Side-chain replacements in a minibinder against YopX

The target is the YopX protein: MKAENIKFKAKRLDGKGWVEGSLIKSTTGIKERAYIVDNFSSMSDYSVIGIDPSTVCQYTGLKDCKGREVWEGDIAEFEIYDLYKGNIKIEAVIEYTNSGYVAVADGISYSLCTRNIRVVGNKFDKEK

The starting minibinder is: SPVEERKERELEEMLEEIGRELERRGIEVSQEEIIEITREPEIREHVMDFVATDDPRIKRAWAFIILTFILQYLERERARQ

Folding the sequences together gives this model.
């Protein structure tokens, strides 16, 4: 089985916020254990940080209108058309689906490829 | 089987590499002690994760994780003295 070649971020278990890097998940343990590992060059200079696996967010490969990286779980702001109000701004959560990454609000999926989105937060920033 | 023999050799090599790193750091621990430490439940689970993958990059990451747990174990043992 080959590891993913894309990047992840997650909340550190030590409470110090987000860390990005290579996600390493245990596949054999009873407990869900996961780590972000960096600097694979030697045992004298490596980084291993325990992370909360419920907060793992994958990079979508996309950037928003300000050039910010768009991640799974991000809260995206964009305009939609309302028949009575005209263009209105909504917030939706970036989720992975069988059609790729989309923004989801109130059960409705919005395509990212035809919209100017702005990342305004991440769903895990308010919780925990 | 040839696959199982390879996995066992890879594990032995990783633990020997850990032993050399501990020695480089001035930590006097025998190979037999290292093997015994890896029987701790938390560490043993990650040894099993090391063995379960065939990807050399993932094996390397698990070796670093295992070393980290061994260092934490040894620090706790020193603090008890």

All structures and binding outcomes described here are computed predictions, not measurements.

1. The first candidate is D55I/I65R. In the starting binder, which serves as the template, loop residue D55 has no stable target contact, while I65 on helix 4 rests against target I24, Y35, V37 and V48. Against the template, the candidate loses heavily on predicted affinity and is dropped. No reliable complex emerges. Burying a charge in a hydrophobic patch is the likely cause, although I65R is not tested alone.

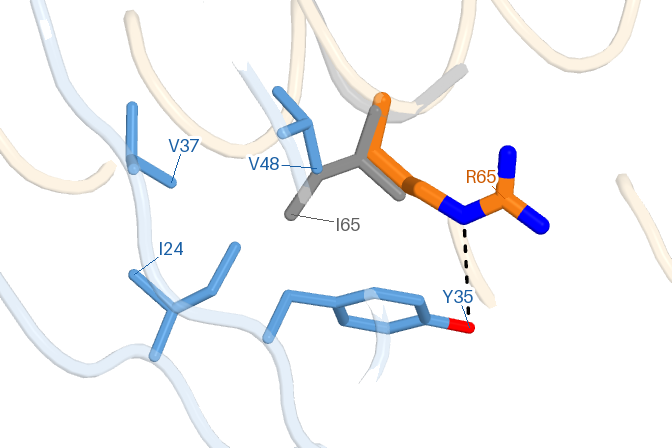
I65R beside target I24, Y35, V37 and V48, with the old side chain gray, the new one orange and target residues blue. Each close-up shows one of several predicted models, with close polar atoms joined by dashes; the text goes by what most predictions agree on, which may be fewer bonds.

2. D55Q/R60Q changes the same loop position and R60 on helix 4, which grazes target F40, S41, S42 and M43. Versus the template, it is predicted to bind better, and it becomes the new template. Q55 makes no lasting contact and Q60 only brushes target F40, so the contacts do not explain the gain.

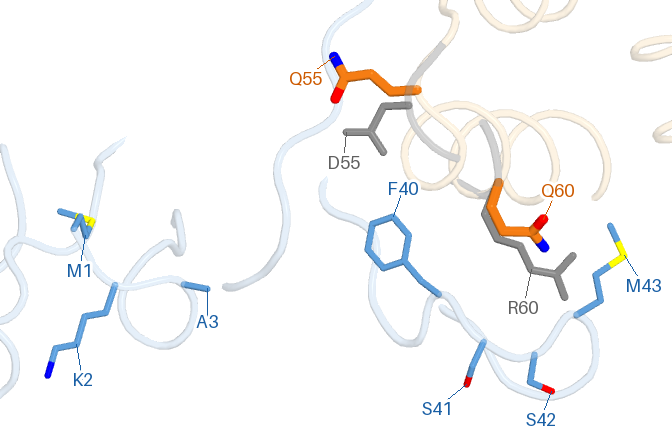
R60Q and D55Q, shown with target residues including F40, S41, S42 and M43.

3. In E42I/L67I, the outgoing E42 on helix 3 lies against target R33, and L67 on helix 4 against target M43 and Y46. The candidate's predicted affinity probably sinks below the template's, and it is set aside. I42 leaves target R33, and I67 keeps only target Y46. Either the loss of an acid beside arginine or poorer coverage of the methionine could be responsible.

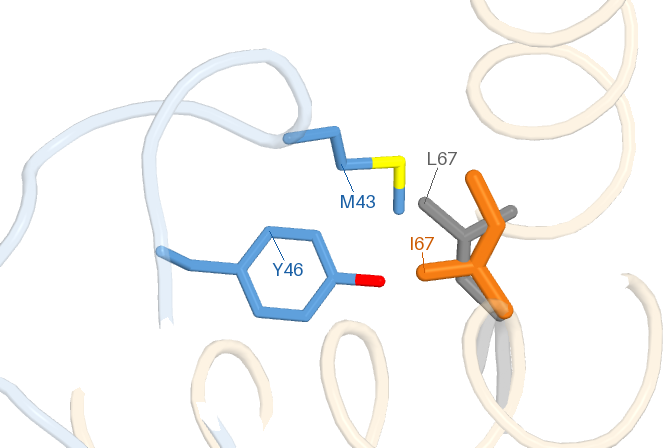
L67I with target M43 and Y46.

4. E17D/R25A alters helix 1, where E17 touches target M43 and R25 hydrogen-bonds to that residue's backbone. In predicted binding, a large advantage goes to the template. Neither shorter side chain holds a target contact, suggesting that helix 1 needs reach at one or both positions to grip this loop.

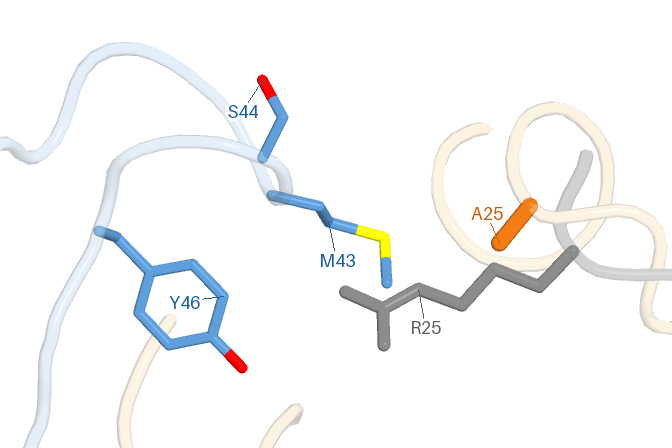
R25A with target M43, S44 and Y46.

5. A61T/W62Y replaces neighbors on helix 4: A61 sits against target I24, V37 and F40, and W62 covers target I24, K25, S26 and Y35. Against the template, the candidate loses by a wide margin on computed affinity. T61 gives up target F40, while Y62 hydrogen-bonds to the backbone of target K25 but leaves S26 and Y35. Branched threonine may crowd a space suited to alanine, or tyrosine may cover the strands less well.

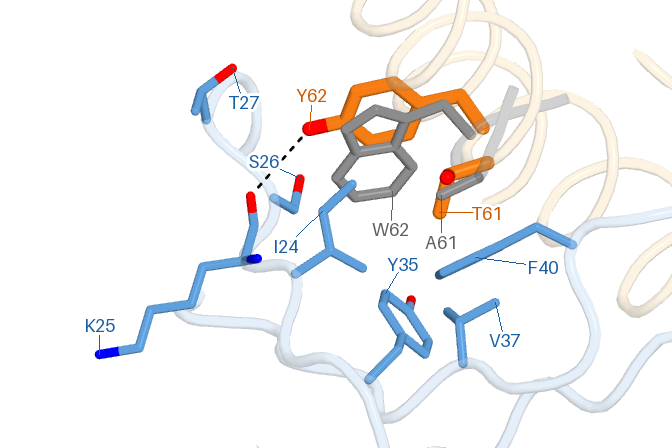
W62Y and A61T with target I24, K25, S26, Y35, V37 and F40.

6. H46Q/D49K changes helix 3. H46 touches target R33 and hydrogen-bonds to target Y35, while D49 hydrogen-bonds to target S26 and T28 and to the backbone of T27 and T28. Versus the template, the candidate is predicted to bind far worse. It cannot be placed on the target with confidence. Lysine is the likelier culprit, since it cannot accept hydrogen bonds from backbone amides and brings positive charge near target R33.

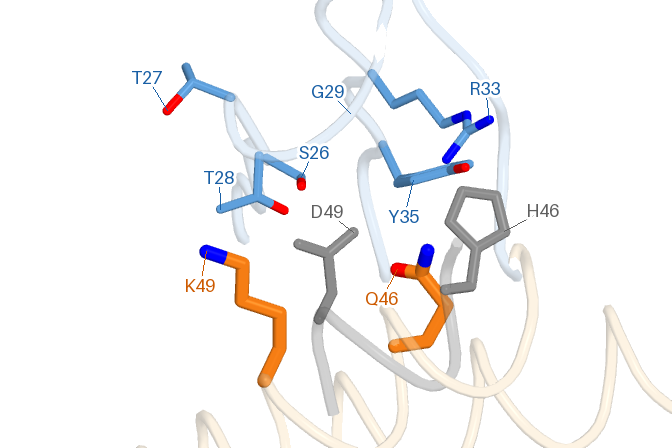
D49K and H46Q with target S26, T27, T28, R33 and Y35.

7. H46I/F64N removes the same histidine from beside target R33 and Y35, along with F64 on helix 4, which contacts target F40, S42, M43 and Y46. Modelled affinity probably stays level with that of the template, which is retained. I46 merely skims target Y35, while N64 keeps target M43 and Y46 and hydrogen-bonds to the backbone of S42. Neither original ring appears essential.

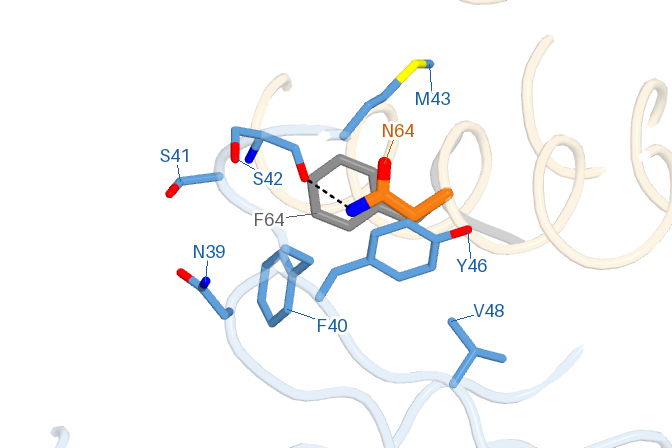
F64N with target F40, S42, M43 and Y46.

8. In P41E/W62F, P41 on helix 3 has no stable target contact, whereas W62 spans target I24, K25, S26 and Y35. In predicted binding, the comparison is a tie, and the template stands. E41 stays out of the interface, and F62 keeps target I24 and S26. A smaller aromatic ring seems sufficient, which points to the threonine or the tyrosine hydroxyl as the difficulty in candidate 5.

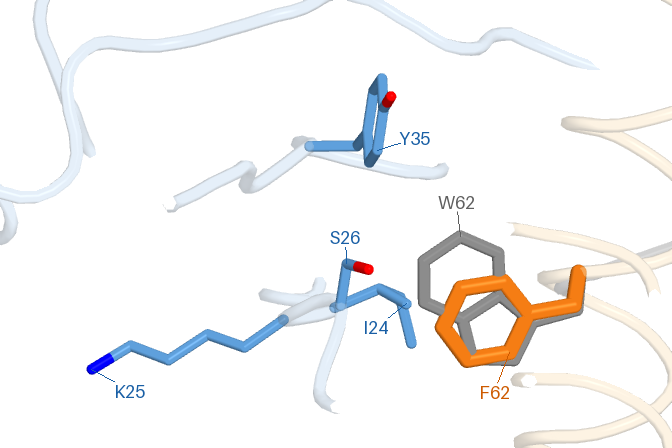
W62F with target I24, K25, S26 and Y35.

9. M48S/I65M replaces M48 on helix 3, which grazes target T28, and I65, seated among target I24, Y35, V37 and V48. Against the template, the candidate loses heavily on predicted affinity. S48 meets target T28, but M65 retains only target Y35 and V48, and the binder's F69 also parts from that tyrosine. Flexible methionine may fill this patch less snugly than branched isoleucine.

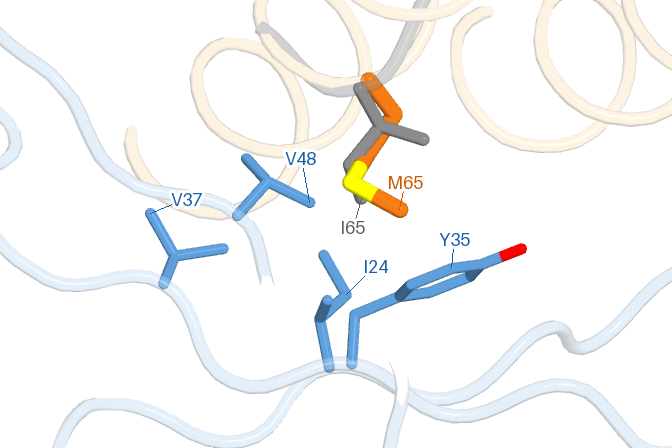
I65M with target I24, Y35, V37 and V48.

10. M48S/D49E repeats the replacement near target T28 and lengthens the acid that hydrogen-bonds to the target's S26–T28 loop. Versus the template, it is expected to bind about equally well and is not adopted. S48 has no lasting contact, while E49 preserves the hydrogen bonds to target T27 and T28, suggesting that the carboxylate matters more than its exact reach. Since M48S is tolerated here, I65M probably accounts for the preceding loss.

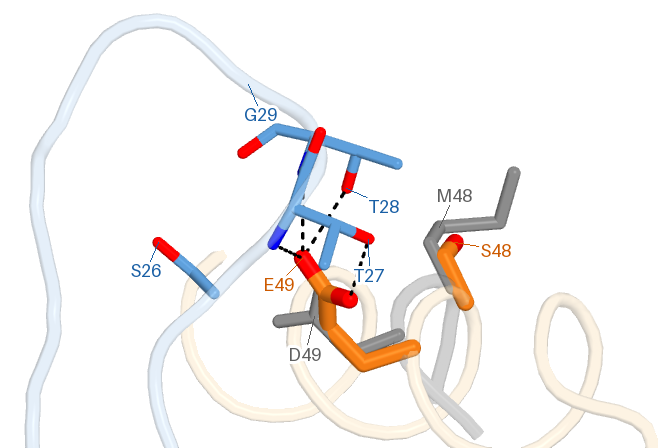
D49E and M48S with target S26, T27, T28 and G29.

11. A52V/L71H changes residues in light contact: A52 on helix 3 with target T27 and T28, and L71 on helix 4 with target Y46. Predicted affinity probably falls below that of the template, which is kept. V52 touches as lightly as alanine, and H71 loses hold of the target. A more polar residue may suit the tyrosine's surroundings poorly, but such small contact changes explain little.

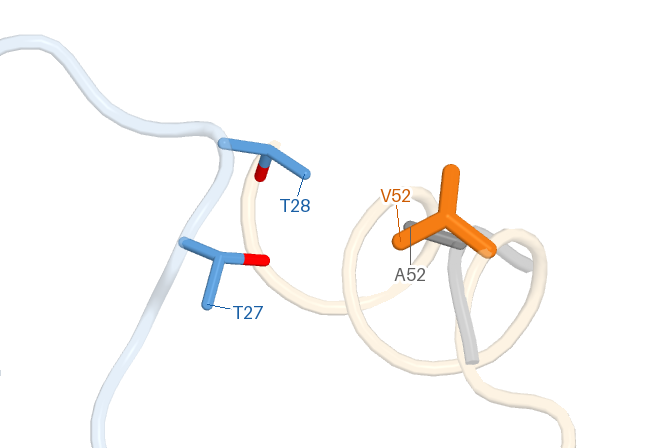
A52V with target T27 and T28.

12. H46N/F64V returns to H46, beside target R33 and Y35, and F64, against target F40, S42, M43 and Y46. In predicted binding, the advantage goes to the candidate, which becomes the template. N46 hydrogen-bonds to target R33, and the binder's D49 gains a salt bridge to that arginine. V64 contacts target F40, Y46 and now V48. Better polar pairing or a closer hydrophobic fit could explain the gain, but neither replacement is isolated.

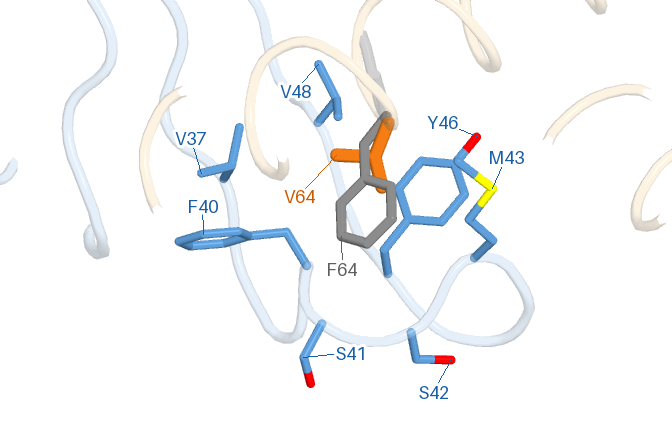
F64V with target F40, S42, M43, Y46 and V48.

13. In E21Q/N46A, E21 on helix 1 lies against target M43 and S44, and N46 hydrogen-bonds to target R33. Against the template, the candidate roughly ties on computed affinity and is not carried forward. Q21 keeps target M43, and A46 has no stable contact. The asparagine's hydrogen bond seems dispensable, perhaps because the binder's D49 regains a bond to target S26.

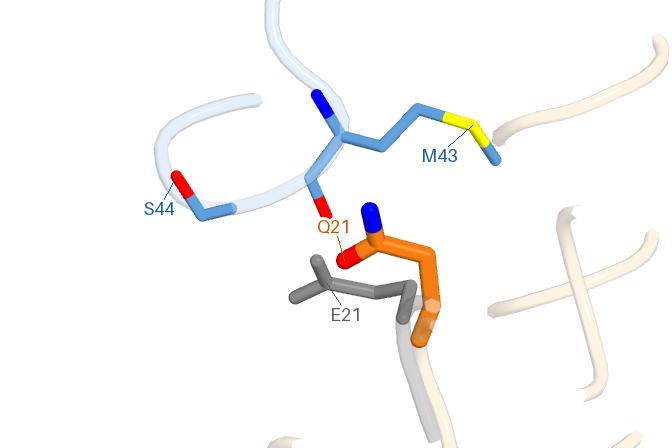
E21Q with target M43 and S44.

14. A52K/V64L enlarges A52, which brushes target T27 and T28, and V64, which meets target F40, Y46 and V48. Versus the template, it is predicted to bind about as well, so the template remains. K52 lies along target T28, and L64 trades target V48 for M43. The site around binder position 64 apparently accommodates several shapes.

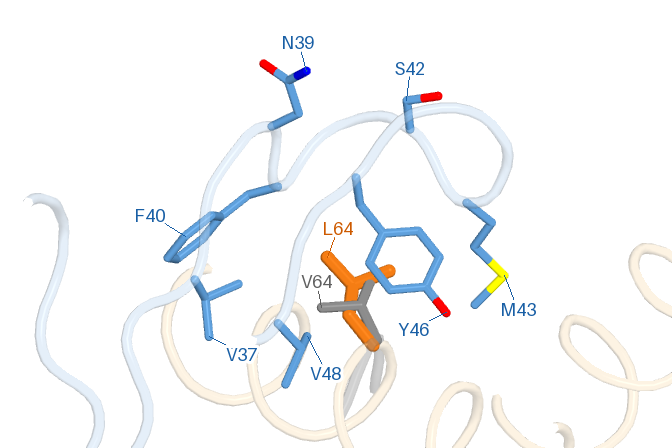
V64L with target F40, M43, Y46 and V48.

15. R57V/Q60V alters helix 4, where both old residues touch target F40. R57 also hydrogen-bonds to target S22, and Q60 to the backbone of target F40. The candidate's modelled affinity probably stays level, leaving the template unchanged. Both valines still touch the phenylalanine, so the lost hydrogen bonds may offer little net benefit over bonds to water.

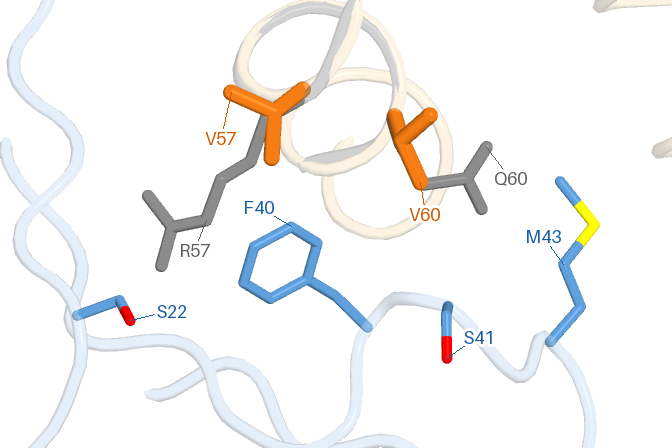
Q60V and R57V with target S22, F40, S41 and M43.

16. E21D/A61G shortens E21, beside target M43 and S44, and A61, against target I24 and F40. In predicted binding, the advantage lies strongly with the template. The candidate yields no dependable bound arrangement. Glycine removes a methyl group from the interface and tends to destabilize helices, and either effect could unseat helix 4.

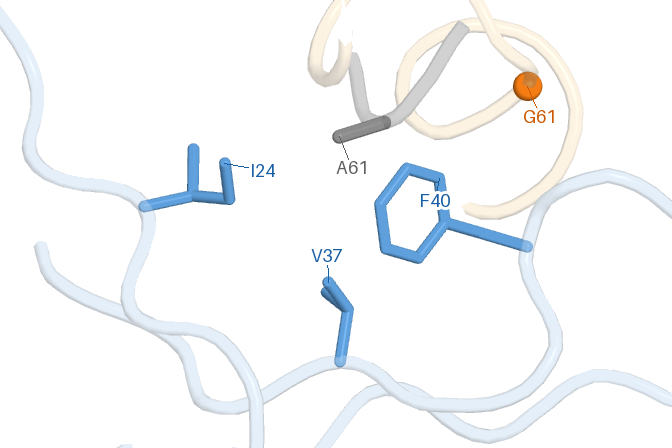
A61G, overlaid on the template's pose, with target I24, V37 and F40.

17. E21D/A52V again shortens the acid beside target M43 and S44, and enlarges the alanine that grazes target T27 and T28. Against the template, it approximately ties on predicted affinity and is not adopted. D21 keeps target M43, and V52 settles against target T28. Tolerance of E21D here implicates A61G in the preceding loss.

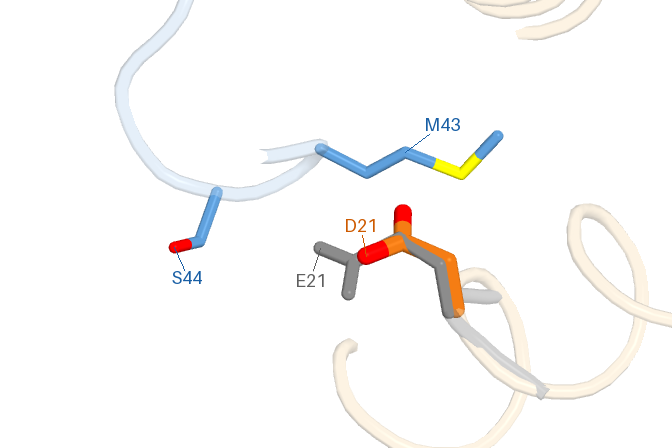
E21D with target M43 and S44.

The best design is candidate 12, which carries H46N/D55Q/R60Q/F64V and is predicted to bind far better than the starting binder: SPVEERKERELEEMLEEIGRELERRGIEVSQEEIIEITREPEIRENVMDFVATDQPRIKQAWAVIILTFILQYLERERARQ

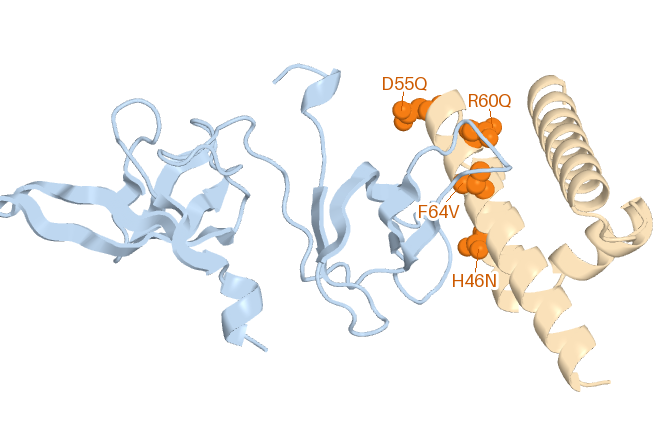
The final complex, with the target pale blue, the binder pale orange and side chains that differ from the start as orange spheres.

The predictions favor a binder whose helix 4 fits closely over target I24, Y35, V37, F40 and V48. That means alanine at binder position 61, tryptophan or phenylalanine at 62, and isoleucine at 65. Position 64 is more permissive, with valine in the best design. Around this center, they favor an acid at binder position 49 for the target's S26–T28 loop, the long E17 and R25 pair for target M43, and, less certainly, leucines at 67 and 71 near target Y46.

Binder positions 21, 46, 57 and 60 tolerate change, even where hydrogen bonds disappear. The replacements to avoid, each inferred from paired changes, are glycine and possibly threonine at 61, arginine or methionine at 65, lysine at 49, and shortening 17 and 25 together.